User: The target is large ribosomal subunit protein eL18 from a Micrarchaeota archaeon: MKKSKFRGPENAELKALVAMLEKTARKSHSGVWATVAEFLQKPARVKKNKAVNLYKLEKIAKDGDTIVVPSVLLGVGELKKKITVAAFKASKSAREKLGKNLISVREMAEKNPEGKKVRIILG

The starting design is a 74-residue minibinder: MEEEVEEVARLIDRLFYEADFEEIERALYERFGNAVSPEIDAALYYYVTEEEADEEALRALARRLVEAARRARQ

Here is the predicted structure of the unmutated complex.
């Protein structure tokens, strides 16, 4: 018999975030937050290949970029670019390397409800 | 060395099916410490990107973790 991956209590937190993003998208007519909310609702099997390491952000970002990673941010590599990143989940190493440059998706949507100049990056 | 590698591989296998992302990260940091963060991120990458645990992959991750942890303590 095949075991299933544990999904745990994060479902409640995920549902709350999705609801907030959908409300923000409707109020502010934001395609970005609607797109992020849509991605977060996809089945785990669709999302599993979307982890993003710091070296990818360094490769594709430009100084001054605002980036949302609706999946998981991991800390392999270095990030010298001056960017702001929001991530759904971030490893301890990613949080330590980015410091104040890393914020939550909720915080980014609250501060930028229209999603102006926000780039969505997936793995 | 091989006994510890197998022990850690069994730990990762259990966490893969029983724990969420934050629990896996916490368990690995508690077991191995902060000096092993690149190897922990590799295990987290595996957890995020795979639906089923592969025995050889788990053993390889376990070996990386054990070897890195031993270097950090010496």
């Amino acid at each position: 018999m095949k075991k299933s991956k544990f999904r745990g209590p994060e479902n409640a937190e995920l549902k709350a975030l999705v609801a907030m993003l959908e409300k923000t998208a409707r109020k502010s007519h934001s395609g970005v937050w609607a797109t992020v909310a849509e991605f977060l609702q996809k089945p785990a099997r669709v999302k599993k290949n979307k982890a993003v390491n710091l070296y990818k952000l360094e490769k594709i970002a430009k100084d001054g970029d605002t980036i949302v990673v609706p999946s998981v941010l991991l800390g392999v590599g270095e990030l010298k670019k001056k960017i702001t990143v929001a991530a759904f989940k971030a490893s301890k190493s990613a949080r330590e390397k980015l410091g104040k440059n890393l914020i939550s998706v909720r915080e980014m949507a609250e501060k930028n409800p229209e999603g102006k100049k926000v780039r969505i990056i997936l793995g | 060395m091989e006994e510890e590698v197998e022990e850690v591989a069994r730990l990762i296998d259990r966490l893969f099916y029983e724990a969420d992302f934050e629990e896996i990260e916490r368990a690995l940091y508690e077991r191995f410490g902060n000096a092993v963060s690149p190897e922990i991120d590799a295990a987290l990458y595996y957890y995020v990107t795979e639906e089923e645990a592969d025995e050889e992959a788990l053993r390889a991750l376990a070996r990386r973790l054990v070897e890195a942890a031993r270097r950090a303590r010496q």

How does it sit?

Expert: All structures and outcomes here are computed predictions, untested by experiment. The binder's first helix and the loop after its third meet the target's lysine-rich N-terminus. Binder Phe21, Tyr45 and Val48 cover a hydrophobic patch around target Val72 and Leu74. Binder Asp13, Glu22, Glu25 and Glu52 form salt bridges with target Lys3, Lys89, Arg95 and Lys2, respectively.

User: What does glycine in place of the binder's Ala19 do?

Expert: Ala19, in a loop, grazes target Phe6. The variant scores above the starting design and becomes the running best. Glycine also just brushes Phe6, so the contacts don't explain the gain.

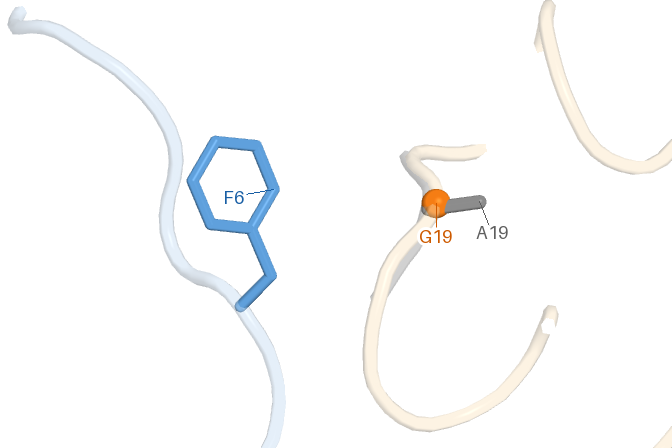
Glycine in place of Ala19 near target Phe6, with the old side chain gray, the new one orange and target residues blue. Dashes in these pictures mark polar contacts in a single prediction; some don't hold up in repeat predictions, and the text doesn't count them.

User: What about aspartate in place of Ala35, with glycine in place of Glu50?

Expert: Both sit in loops: Ala35 has no lasting target contact, while Glu50's backbone hydrogen-bonds to target Lys5. The pair scores far below the running best. Neither new residue holds the target, and binder Asp13 and Tyr17 lose N-terminal contacts. Glycine may loosen the loop, though neither change is isolated.

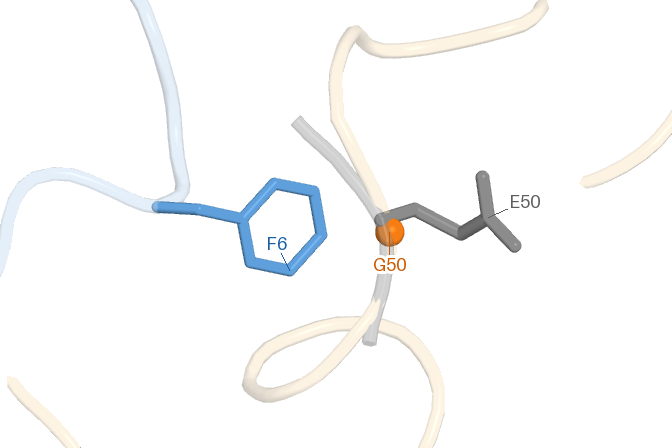
Glycine in place of Glu50, with target Phe6.

User: And tryptophan in place of Phe16, with methionine in place of Gly19?

Expert: Phe16, in the first helix, rests against target Lys5, and Gly19 skims target Phe6. This variant scores far below the running best. Tryptophan adds contacts with target Lys3 and Phe6, and methionine only grazes Phe6, while binder Tyr17 loses target Ser4 and its backbone bond to Phe6. The added bulk may displace Tyr17.

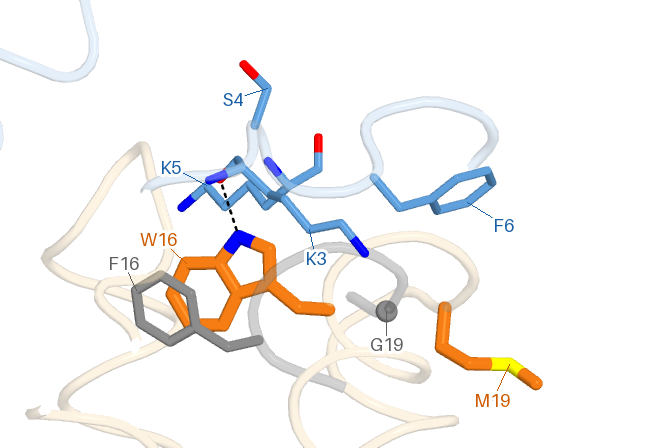
Tryptophan in place of Phe16 and methionine in place of Gly19, with target Lys3 through Phe6.

User: How does glutamate in place of both Tyr45 and Thr49 fare?

Expert: In the third helix, Tyr45 lies against target Ala51 and Leu74, and Thr49 brushes target Lys50. The variant scores above the running best, and both changes carry forward. Glu45 keeps the Leu74 contact, while Glu49 meets target Asn49 and hydrogen-bonds to Ala51's backbone. Negative charge probably suits this basic surface, but the credit can't be divided.

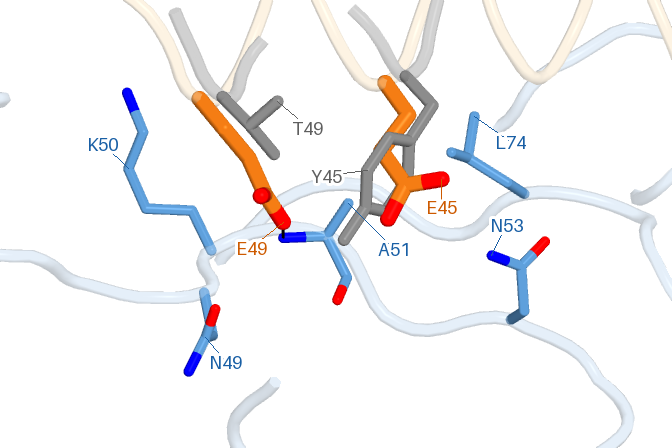
Glutamate in place of Tyr45 and Thr49, with target Asn49, Lys50, Ala51, Asn53 and Leu74.

User: What about glutamate in place of both Pro38 and Ala57?

Expert: Pro38, in the third helix, grazes target Val76; Ala57, in the fourth, has no stable target contact. Together the changes score above the running best, and both are kept. Glu38 lies against Val76, hydrogen-bonds to target Gly77's backbone and forms a salt bridge with target Lys97, although binder Asp41 loses its bond to target Ser93. Glu57 gains no contact, so Glu38 is the likelier contributor, though it isn't isolated.

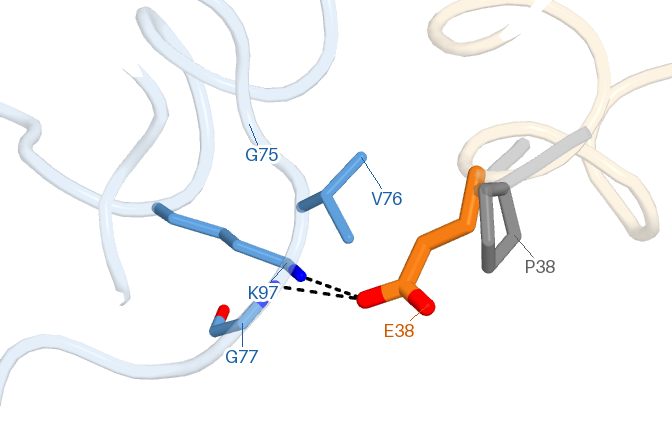
Glutamate in place of Pro38, with target Gly75, Val76, Gly77 and Lys97.

User: And phenylalanine in place of Val48?

Expert: Val48, in the third helix, sits against target Val72. Phenylalanine scores far below the running best. Its ring reaches target Ala51, Val72 and Leu74, but binder Phe21 and Asp41 lose Leu74, and the Asp13 salt bridge breaks. It seems to crowd out its neighbors.

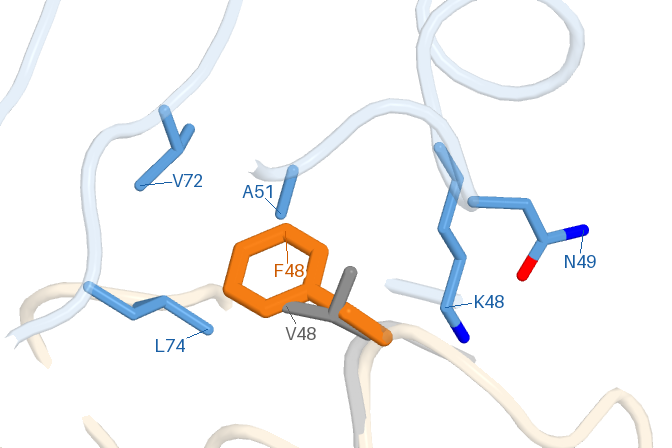
Phenylalanine in place of Val48, the old binder laid onto the new pose, with target Lys48, Asn49, Ala51, Val72 and Leu74.

User: What follows from glutamate in place of Phe16 and leucine in place of Asp41?

Expert: Phe16 leans on target Lys5. Asp41, in the third helix, touches target Leu74 and hydrogen-bonds to Ser91 and Gly75's backbone. The result scores far below the running best, with no reliable placement on the target. Leucine's side chain cannot make those bonds and glutamate lacks the ring, so either could be responsible.

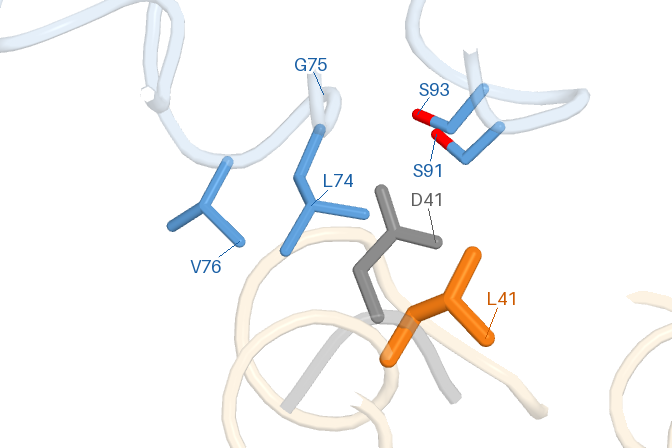
Leucine in place of Asp41, laid onto the earlier pose, with target Leu74, Gly75, Val76, Ser91 and Ser93.

User: How about asparagine in place of Phe21?

Expert: From the second helix, Phe21 nestles among target Val72, Leu74, Lys89, Ala90 and Ser91. Asparagine scores far below the running best. It only brushes Val72 and Lys89, and binder Glu22 loses its salt bridge to Lys89. A small polar group probably leaves this site unfilled.

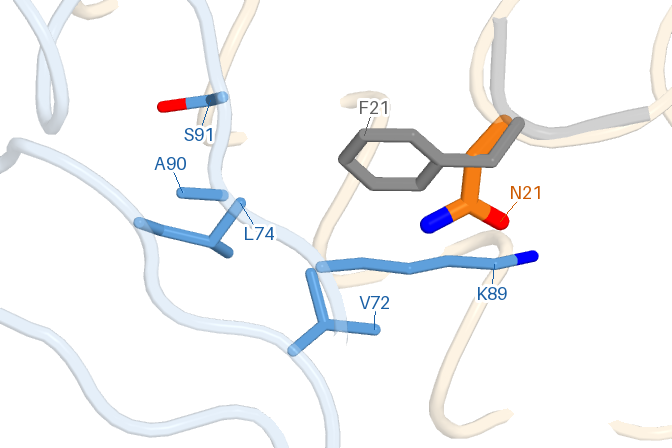
Asparagine in place of Phe21, with target Val72, Leu74, Lys89, Ala90 and Ser91.

User: And serine in place of Glu45, with lysine in place of Glu51?

Expert: In the running best, Glu45 touches target Leu74 and hydrogen-bonds to Asn53, while the loop residue Glu51 pairs with target Arg7. This combination scores far below it, and its position on the target is uncertain. Lysine might repel Arg7, and serine may be too short.

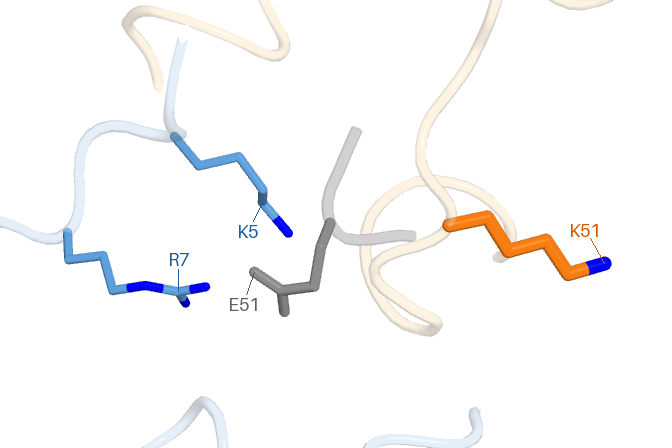
Lysine in place of Glu51, laid onto the earlier pose, with target Lys5 and Arg7.

User: What about tyrosine in place of Phe21, with arginine in place of Glu49?

Expert: Phe21 fills the site by target Val72 and Leu74; Glu49 now lies against target Lys50 and bonds to Ala51's backbone. Scoring far below the running best, the variant has no dependable binding arrangement. The hydroxyl may fit poorly, or arginine may be repelled by Lys50.

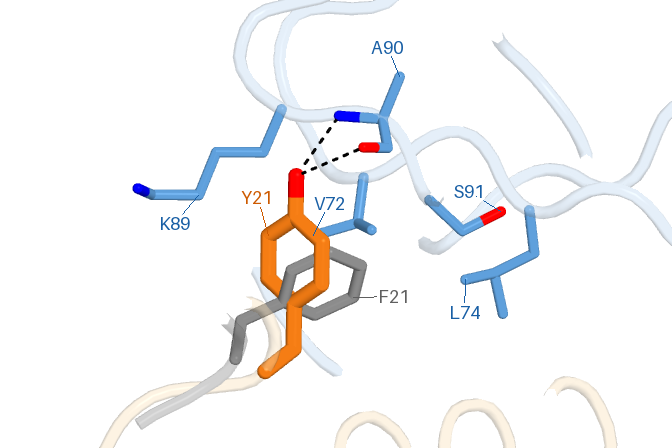
Tyrosine in place of Phe21, with target Val72, Leu74, Lys89, Ala90 and Ser91.

User: And lysine in place of Glu25, with aspartate in place of Glu49?

Expert: Glu25, in the second helix, touches target Ser91 and Lys92 and bonds to the latter's backbone; Glu49 meets target Lys50 and Ala51. The pair scores far below the running best and cannot be placed confidently. Charge reversal beside Lys92 is a plausible cause, as is aspartate's shorter reach.

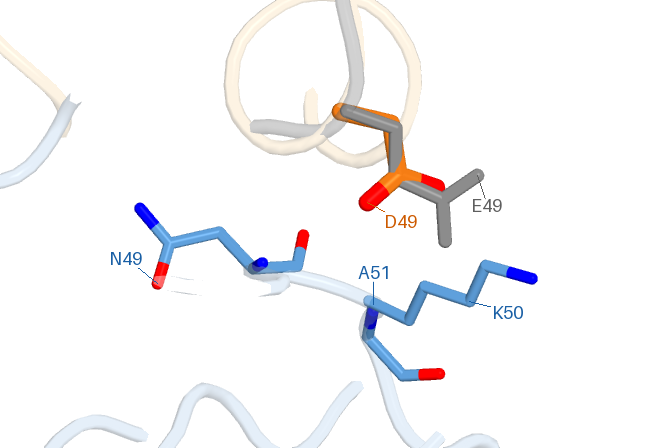
Aspartate in place of Glu49, laid onto the earlier pose, with target Asn49, Lys50 and Ala51.

User: What does isoleucine in place of Phe21 do?

Expert: The existing ring spans from target Val72 and Leu74 to Lys89, Ala90 and Ser91. Isoleucine scores far below the running best, and no trustworthy pose emerges. Hydrophobicity alone apparently isn't enough.

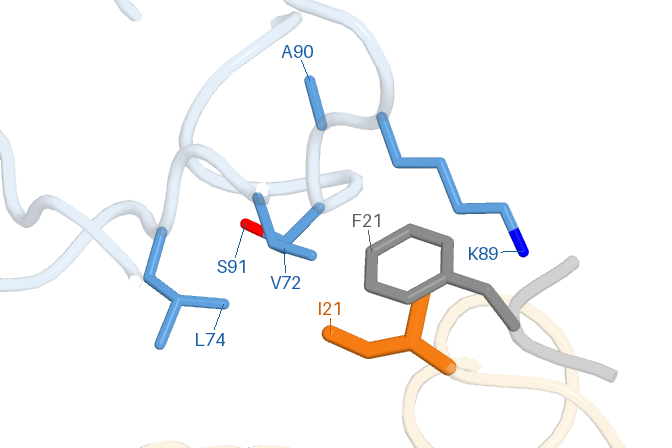
Isoleucine in place of Phe21, with target Val72, Leu74, Lys89, Ala90 and Ser91.

User: How about phenylalanine in place of Tyr17, with tyrosine in place of Glu38?

Expert: Tyr17, in the first helix, lies along target Lys3, Ser4 and Lys5, with a backbone-to-backbone bond to Phe6. Glu38 engages target Val76, Gly77 and Lys97. The variant scores far below the running best. Phe17 keeps only Lys3, Tyr38 keeps only Val76, and binder Phe16, Glu50 and Glu51 lose contacts. Both the missing hydroxyl and the lost charge could matter.

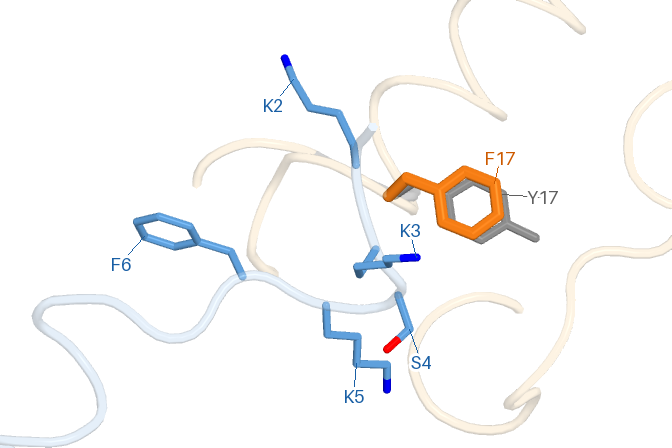
Phenylalanine in place of Tyr17, with target Lys2 through Phe6.

User: And leucine in place of Tyr17?

Expert: Tyr17 runs beside target Lys3 through Phe6. With leucine, the design scores below the running best. Leu17 merely grazes Lys3; binder Asp13, Phe16 and Glu51 lose their partners, and binder Asp20 nears the like-charged target Glu10. Tyrosine probably helps position the whole N-terminal stretch.

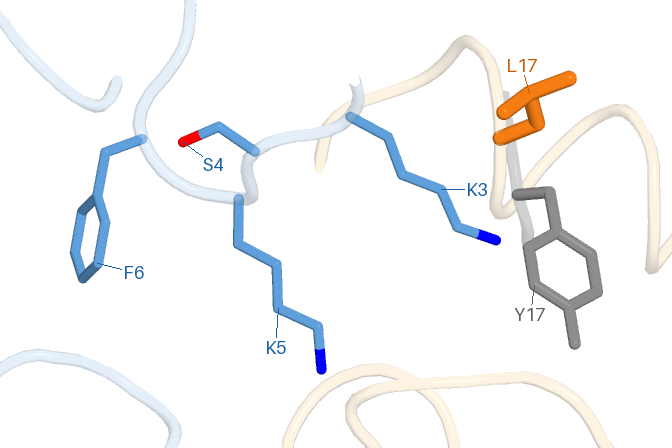
Leucine in place of Tyr17, with target Lys3 through Phe6.

User: What about valine in place of Phe21?

Expert: Phe21 covers target Val72 and Leu74 and reaches Lys89 through Ser91. Valine scores far below the running best, leaving the placement unresolved. Like isoleucine, it probably cannot match the ring's broad, flat surface.

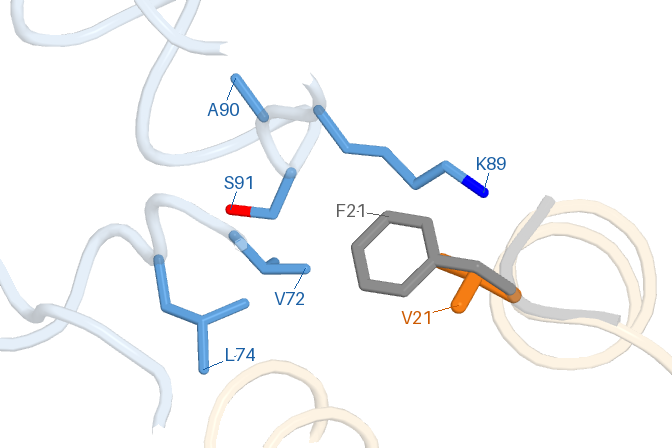
Valine in place of Phe21, laid onto the earlier pose, with target Val72, Leu74, Lys89, Ala90 and Ser91.

User: And tyrosine in place of Phe16, with asparagine in place of Tyr17?

Expert: Both original rings touch target Lys5, and Tyr17 also meets Lys3, Ser4 and Phe6. These changes score far below the running best. Neither new residue keeps a lasting contact, and the salt bridges from binder Asp13, Glu51 and Glu52 vanish. The N-terminus seems to slip away, though neither change can be blamed alone.

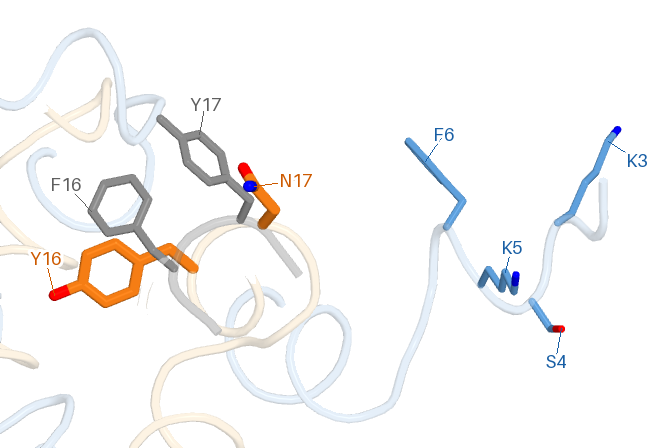
Tyrosine in place of Phe16 and asparagine in place of Tyr17, with target Lys3 through Phe6.

User: What does serine in place of Glu45 do by itself?

Expert: Glu45 bonds to target Asn53 and rests on Leu74. Serine alone scores far below the running best. It loses Asn53 and scarcely reaches Leu74. Tyrosine and glutamate both make solid contact with Leu74, suggesting that length matters. The earlier drop with Lys51 therefore needn't come from the lysine.

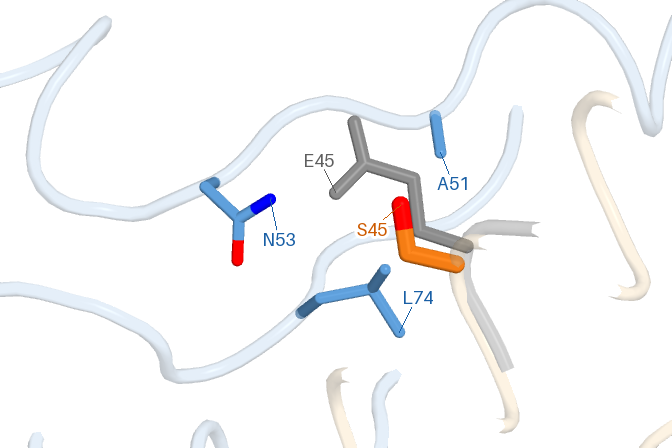
Serine in place of Glu45, with target Ala51, Asn53 and Leu74.

User: Which design is best overall?

Expert: The one carrying Gly19, Glu38, Glu45, Glu49 and Glu57 scores far above the start and has a confidently predicted interface: MEEEVEEVARLIDRLFYEGDFEEIERALYERFGNAVSEEIDAALEYYVEEEEADEEELRALARRLVEAARRARQ

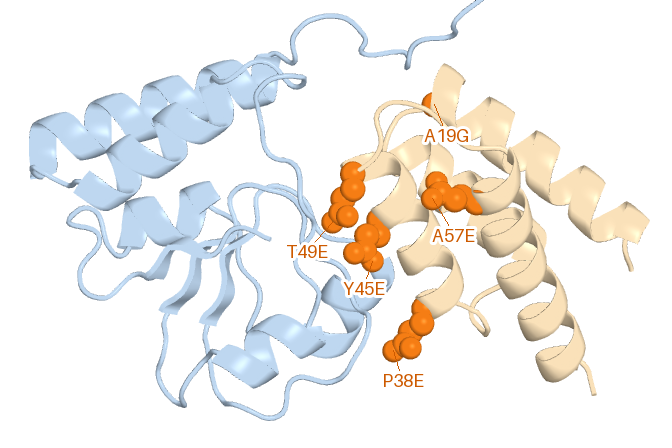
The final complex, with the target pale blue, the binder pale orange and side chains that differ from the start as orange spheres.

User: What does this target want from a binder?

Expert: The predictions favor a closely fitted hydrophobic center ringed by acids. Binder position 21 wants phenylalanine against target Val72 and Leu74, with compact valine at 48 and a long side chain at 45. Tyr17, beside Phe16, appears to hold the target's N-terminus, and glycine is favored over alanine at 19.

Around these, binder Asp13, Glu22, Glu38, Glu51 and Glu52 pair with target lysines and arginine, while Glu25, Asp41, Glu45 and Glu49 supply hydrogen bonds. Several of these are supported only by contacts or paired changes.

The predictions argue against smaller residues at binder positions 17 and 21, serine at 45, phenylalanine at 48 and, less certainly, positive charges facing this basic surface. Extra contacts from a bulky residue may not help when its neighbors lose theirs.